# A minibinder for an emp24/gp25L/p24 family protein

## The starting design

The starting design was a 93-residue minibinder modelled along the strands of an emp24/gp25L/p24 family protein from Lachnospiraceae, whose sequence here may be just one domain. All structures and binding outcomes below came from computational prediction, and none was measured.

Target sequence: MDTDFYNIAFEQMNSTHSHNIDMDAGESIKVKIISKSGKISVQVYNEDDQPVYRGDDVTDAEFEIQINEKGTYRLCVSGKKAKGHVIFSRCKEEKDIKNE

Starting binder sequence: SIKITYNQKDDDDINIYIKRITELFDGFDVTIDLTIKRDGDFYDVSARMYVSNGILTLSKDFNAGSFLEDVFKKRKENTFTFKVPEDLIKALN

This is the structural model for those sequences.
């Protein structure tokens, strides 16, 4: 398994941070959100700047975003007095995930 | 044992699966009300979880965000995982 992930923890964030990741069709982006206080917003954009996911004031949740087209995706995390943790992971069709 | 009740309301009869929404907590009943509402080309996904020890029921709202419809249409299954917050369990003990 080849996992590139974007892992951001914050105590009191009032800014926007972004990270680009290359994805193949059939892969998924796993998103884990831990919101302790404040507001967390998350967006995922494809190469055409079309949002494929947008979360405004999201709560604790874990889900996967299916990638249907190969390309570079932009992952955005925004906060307003935000305390918490957002983790993005690459997942392939289960068979490519390796635990050491 | 776990007693889990799933309810789902959606605008377009979207094929949604909830795979992991609780941990095993002896003596607690869990109900998940999942709502999927269409807003343009996106589906808004939210839930309200109820946790009961038979005497007191506490709830927590979840906002999972909005997903472009192509994400749902091209998947064989759509999954969301919600975990029972430990602070709710603590408050009920």
């Amino acid at each position: 398994m080849d996992t590139d992930f974007y892992n951001i923890a914050f105590e009191q964030m009032n800014s926007t941070h972004s990270h680009n990741i290359d994805m193949d069709a059939g892969e998924s982006i796993k998103v884990k959100i831990i919101s302790k206080s404040g507001k967390i917003s998350v967006q995922v954009y494809n190469e055409d700047d079309q949002p494929v996911y947008r979360g405004d004031d999201v709560t604790d949740a874990e889900f996967e975003i299916q990638i249907n087209e190969k390309g570079t995706y932009r992952l955005c995390v925004s906060g307003k007095k935000a305390k918490g943790h957002v983790i993005f992971s690459r997942c392939k069709e289960e068979k490519d995930i390796k635990n050491e | 044992s776990i007693k889990i009740t799933y309810n789902q309301k959606d605008d377009d009869d979207i094929n949604i699966y909830i795979k992991r929404i609780t941990e095993l907590f002896d003596g607690f009943d869990v109900t998940i009300d999942l709502t999927i509402k269409r807003d343009g080309d996106f589906y808004d996904v939210s839930a309200r979880m109820y946790v009961s020890n038979g005497i007191l029921t506490l709830s927590k709202d979840f906002n999972a965000g909005s997903f472009l419809e192509d994400v749902f249409k091209k998947r064989k299954e759509n999954t969301f995982t919600f975990k029972v917050p430990e602070d709710l369990i603590k408050a009920l003990n």

Binder strand 5 made backbone hydrogen bonds through Asn63, Ala64, Ser66 and Leu68 to the target stretch from Val52 to Thr59. On strand 6, Thr81 paired with the backbone of target Glu62. Binder Phe67 and Phe80 lay against target Phe63, while binder Arg75 formed a salt bridge with target Glu64.

Each variant was built on the best design so far and compared with it. Residues belong to the binder unless labelled as the target's.

## p.Lys74His

Lys74, in helix 1, rested against target Asn68. Predicted affinity rose with histidine there, and the mutation was kept. His74 touched the same residue, so the contacts did not explain the gain, though a shorter, less flexible side chain may have been easier to accommodate.

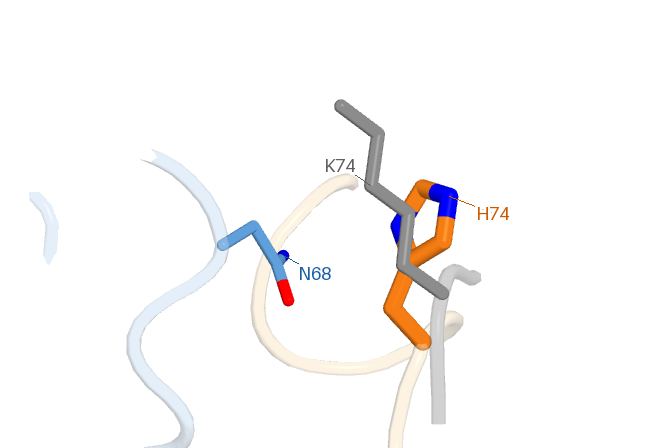
Binder p.Lys74His beside target Asn68, with the old side chain gray, the new one orange and target residues blue. Each close-up shows one of several predicted models, with close polar atoms joined by dashes; a bond that most other predictions lack is treated as absent in the text.

## p.His74Ala, p.Ile89Leu and p.Asn93Gln

His74 lay against target Asn68, while Ile89 in helix 2 and the terminal Asn93 had no lasting contact with the target. The combination was predicted to be helpful, and all three were carried forward. Ala74 now met target Gln66, Arg75 regained its salt bridge to target Glu64, and the other two positions stayed off the interface. A small residue may have let the helix settle closer, but no single mutation could be credited.

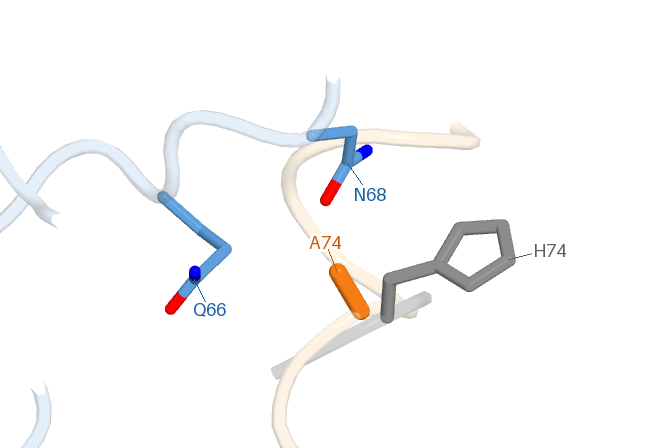
Binder p.His74Ala with target Gln66 and Asn68.

## p.Phe67Leu, p.Thr79Glu and p.Lys83Phe

Phe67 on strand 5 nestled against target Tyr53 and Phe63. Thr79 on strand 6 only grazed target Glu62 and Phe63, as did the loop residue Lys83 with target Asp60. Predicted affinity fell sharply, and the variant was dropped. The model could no longer place the binder reliably. Losing an aromatic ring and adding a negative charge near target Glu62 were both plausible causes.

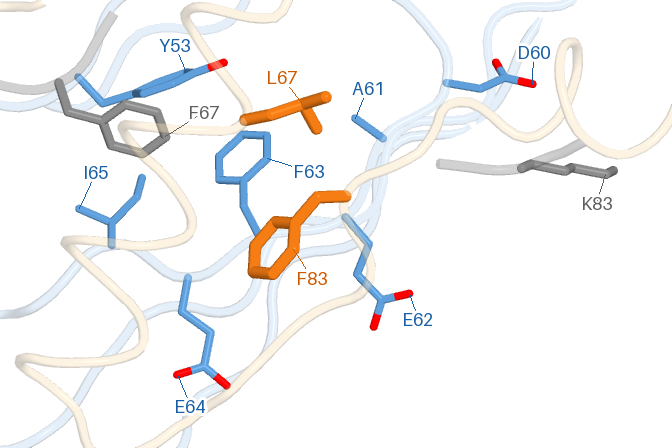
Binder p.Phe67Leu and p.Lys83Phe overlaid on the earlier pose, with target Tyr53 and Asp60 through Ile65.

## p.Lys83Ala

Lys83 made only glancing contact with target Asp60. Alanine here was predicted to be very harmful and was not kept. No dependable binding mode remained. So faint a contact did not explain the loss, which may have involved the shape of the loop leaving strand 6.

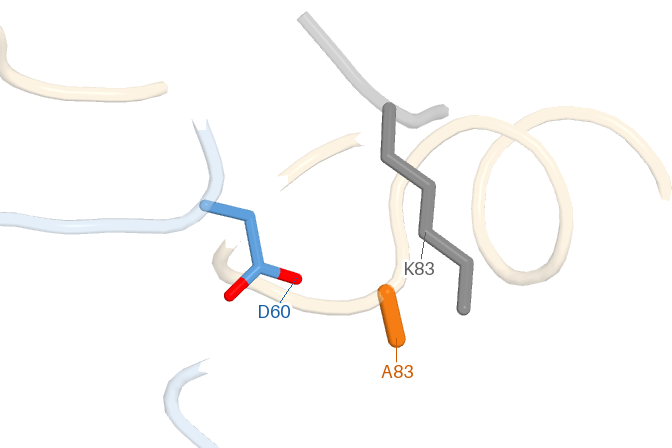
Binder p.Lys83Ala overlaid on the earlier pose, near target Asp60.

## p.Phe25Tyr and p.Ile32Gly

Neither Phe25 on strand 2 nor Ile32 on strand 3 regularly touched the target. Together, the mutations brought a steep fall in predicted affinity and were discarded. The complex became uncertain, perhaps because an added hydroxyl or a missing hydrophobic side chain disturbed the binder's own fold.

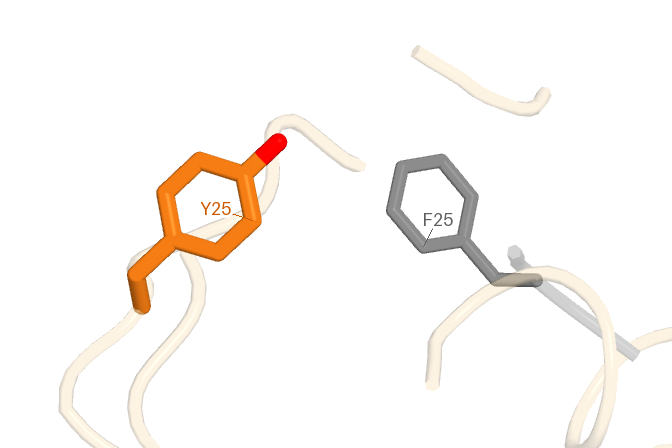
Binder p.Phe25Tyr overlaid on the earlier pose, with no target residue near enough to draw.

## p.Thr79Asp

Thr79 brushed target Glu62 and Phe63 from strand 6. Predicted affinity fell a long way with aspartate, so threonine stayed. The model found no convincing pose. Aspartate suits strands less well than the β-branched threonine, and its charge may have been repelled by target Glu62. Repulsion would also fit the earlier variant containing p.Thr79Glu.

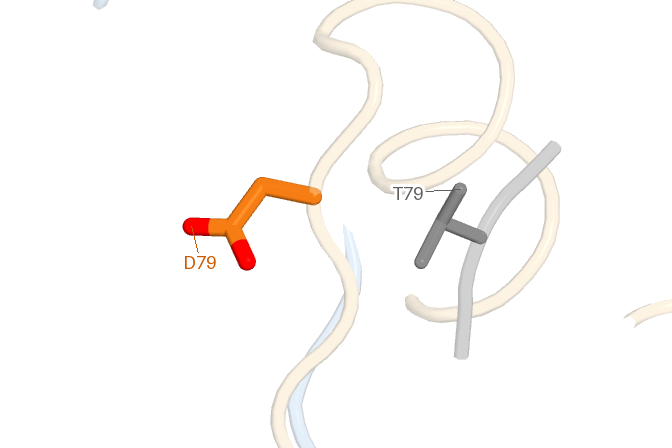
Binder p.Thr79Asp overlaid on the earlier pose, with no target residue within drawing range.

## p.Thr57Lys, p.Ala74Lys and p.Arg75Asn

Thr57 on strand 5 lay off the interface, and Ala74 touched target Gln66. The loop residue Arg75 lay against and hydrogen-bonded to that glutamine, besides forming the salt bridge to target Glu64. This set was predicted to be harmful and was left behind. None of the new residues held on to the target, and Val71 lost its contacts with target Val52 and Gln66, suggesting that the end of helix 1 had pulled away.

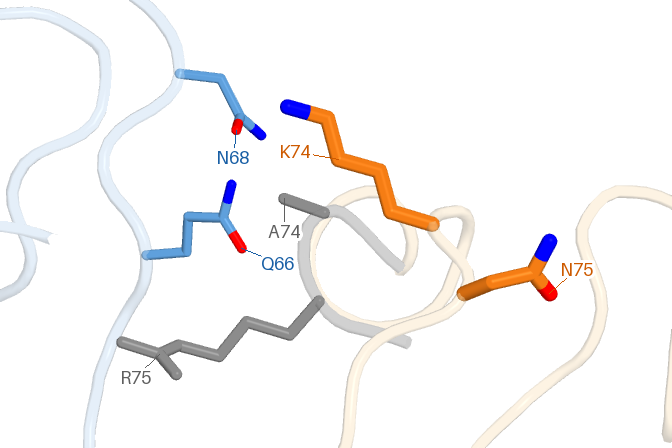
Binder p.Arg75Asn and p.Ala74Lys near target Gln66 and Asn68, with the old binder overlaid on the new pose.

## p.Ser66Asn and p.Asp70Thr

Ser66 paired its backbone with that of target Arg54, and Asp70 in helix 1 had a backbone hydrogen bond to target Asn68. A large fall in predicted affinity followed, and neither mutation was retained. The binder's placement became unreliable. Since both original contacts used the main chain, the new side chains may have acted by altering local backbone shape.

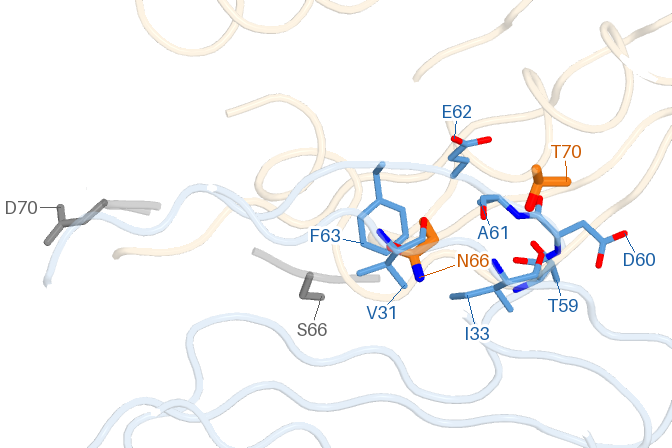
Binder p.Ser66Asn and p.Asp70Thr overlaid on the earlier pose, with target Val31, Ile33 and Thr59 through Phe63.

## p.Phe42Trp, p.Arg75Thr and p.Lys83Gly

Phe42 on strand 4 leaned on target Pro51 and Arg54, Arg75 engaged target Glu64 and Gln66, and Lys83 skimmed target Asp60. The three mutations were predicted to be severely harmful and were dropped. No trustworthy complex emerged. Tryptophan may have been too bulky or glycine too flexible, but their effects could not be separated from the arginine's replacement.

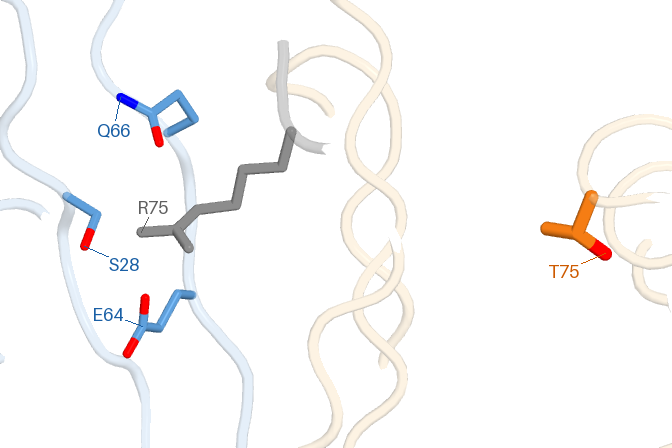
Binder p.Arg75Thr overlaid on the earlier pose, with target Ser28, Glu64 and Gln66.

## p.Arg75Asn

Arg75, with its salt bridge to target Glu64 and hydrogen bond to target Gln66, was now changed alone. The mutation was predicted to be harmless, leaving the outcome about level, and the best design so far kept arginine. Asn75 lost the salt bridge but still touched and hydrogen-bonded to target Gln66. The charge pair therefore seemed dispensable, and the earlier loss with this mutation probably required p.Thr57Lys, p.Ala74Lys or both.

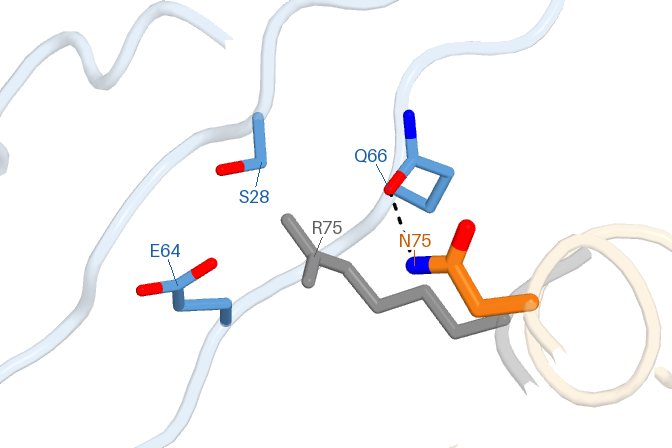
Binder p.Arg75Asn with target Ser28, Glu64 and Gln66.

## p.Phe80Met

Phe80 on strand 6 sat against target Phe63. With methionine, predicted affinity fell, and phenylalanine was retained. Met80 still reached the same target residue, but a flexible chain probably matched that aromatic surface less well than a flat, rigid ring.

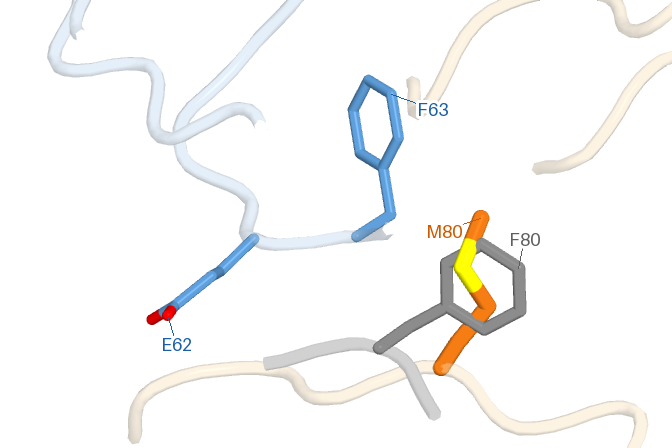
Binder p.Phe80Met with target Glu62 and Phe63.

## p.Ile14Leu, p.Phe28Leu and p.Leu68Ala

Ile14 in a loop and Phe28 on strand 3 had no persistent target contacts. Leu68 touched target Gln50 and Val52 and paired with the latter's backbone. Predicted affinity rose, and this variant became the best design so far. Ala68 kept both interactions with target Val52 while giving up target Gln50, and the new leucines stayed off the interface. Backbone pairing seemed to matter more than bulk at position 68, although the gain could have come from any of the three.

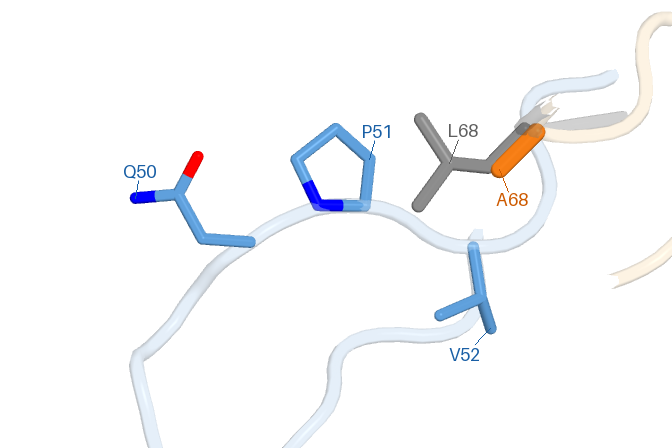
Binder p.Leu68Ala with target Gln50, Pro51 and Val52.

## p.Ser66His, p.Lys73Thr and p.Lys76Gln

Ser66 was backbone-paired with target Arg54, and Lys73 in helix 1 just reached target Lys98. The loop residue Lys76 lay against target Asp96 and paired with its backbone. The combination was predicted to be strongly harmful and was set aside. His66 kept the pairing and also pressed against target Arg54, whereas Thr73 and Gln76 had no stable target contact. Crowding at position 66 or release of the target's tail may have contributed.

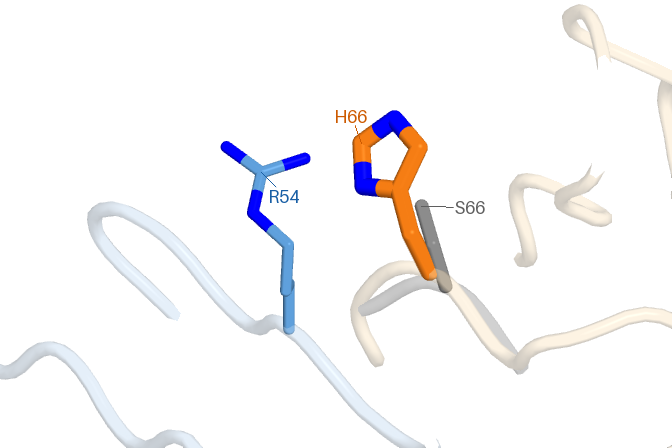
Binder p.Ser66His beside target Arg54.

## p.Phe42Tyr, p.Ala64Leu and p.Ser66Ile

Phe42 contacted target Pro51 and Arg54, Ala64 touched target Phe63 and made a backbone hydrogen bond to target Tyr53, and Ser66 paired with target Arg54. Predicted affinity fell, so the mutations were not adopted.

The backbone bonds at positions 64 and 66 survived, but Tyr42 only skimmed target Pro51, and Leu64 met target Ala61 instead of Phe63. Asn63 lost contact with target Val58, and Phe82 with target Ala61. Arg75 traded its hydrogen bond to target Gln66 for a backbone one and also reached target Gly26 and Glu93. The added bulk may have shifted the interface.

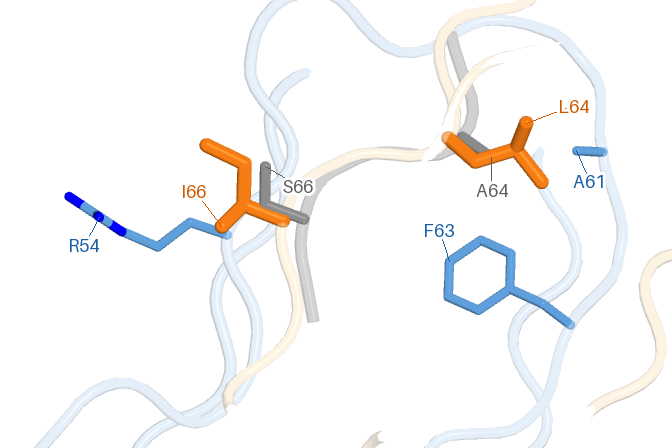
Binder p.Ala64Leu and p.Ser66Ile with target Arg54, Ala61 and Phe63.

## p.Ile32Gly

Ile32, on strand 3 and off the interface, was this time mutated alone. Glycine was predicted to be highly harmful and was rejected. The model again could not settle on a complex. Glycine offers no hydrophobic side chain and is a poor strand former, so a weakened fold was the likely cause. This mutation could have accounted for the earlier loss alongside p.Phe25Tyr.

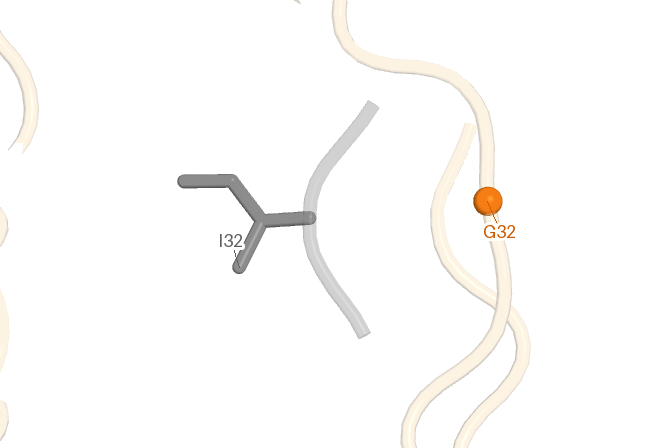
Binder p.Ile32Gly overlaid on the earlier pose, too far from the target for any of its residues to be drawn.

## p.Ile55Thr and p.Lys83Pro

Ile55 sat in a loop with no regular target contact, and Lys83 lightly touched target Asp60. The pair was predicted to be helpful, and both were kept. Pro83 rested properly against target Asp60, while Thr55 stayed off the interface. A positive charge at position 83 thus appeared unnecessary. Proline may have held the loop in a useful shape where alanine could not, though the gain could also have come from Thr55.

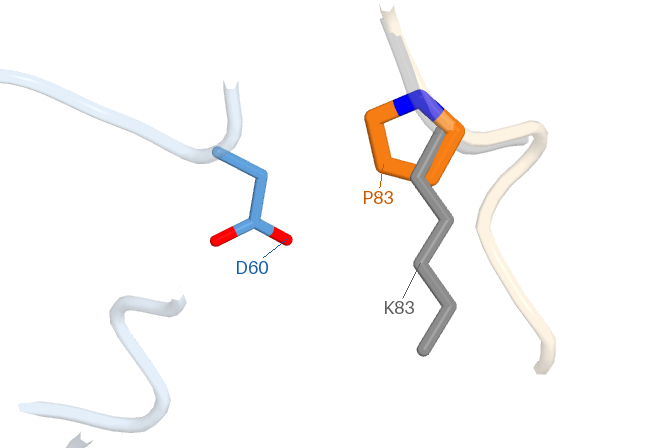
Binder p.Lys83Pro beside target Asp60.

## The final design

That last variant was the best overall, with a confidently modelled interface and predicted affinity far above the start. It carried p.Ile14Leu, p.Phe28Leu, p.Ile55Thr, p.Leu68Ala, p.Lys74Ala, p.Lys83Pro, p.Ile89Leu and p.Asn93Gln.

Final binder sequence: SIKITYNQKDDDDLNIYIKRITELFDGLDVTIDLTIKRDGDFYDVSARMYVSNGTLTLSKDFNAGSFAEDVFKARKENTFTFPVPEDLLKALQ

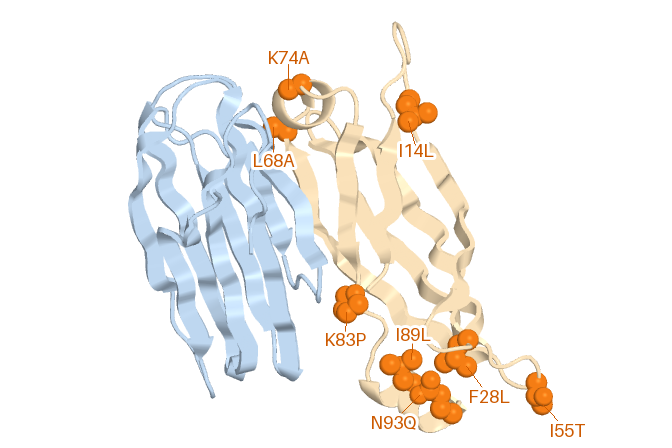
The final complex, with the target pale blue, the binder pale orange and side chains that differ from the start as orange spheres.

## What the target wants from a binder

The predictions favored backbone hydrogen bonding from binder positions 63, 64, 66 and 68 to target Val52 through Thr59, and from Thr81 to target Glu62. Small side chains at 64, 66 and 68 suited this arrangement. Enlarging 64 or 66 accompanied predicted losses, though always with other mutations.

Around target Phe63, the best design placed the aromatic Phe67 and Phe80, with the clearest evidence for the ring at 80. Phe42 covered target Pro51 and Arg54, and Val71 lay against target Val52, Ile65 and Gln66. Near target Gln66, it had a small residue at 74 and a hydrogen-bonding one at 75, where the salt bridge seemed optional. Beside target Asp60, proline at 83 appeared in the best design, and lysine was also tolerated.

The predictions argued against an acidic residue at 79, methionine at 80, alanine at 83 and glycine at 32. Several of these positions had little or no target contact, so preserving the binder's own strands and loops appeared to matter along with the interface.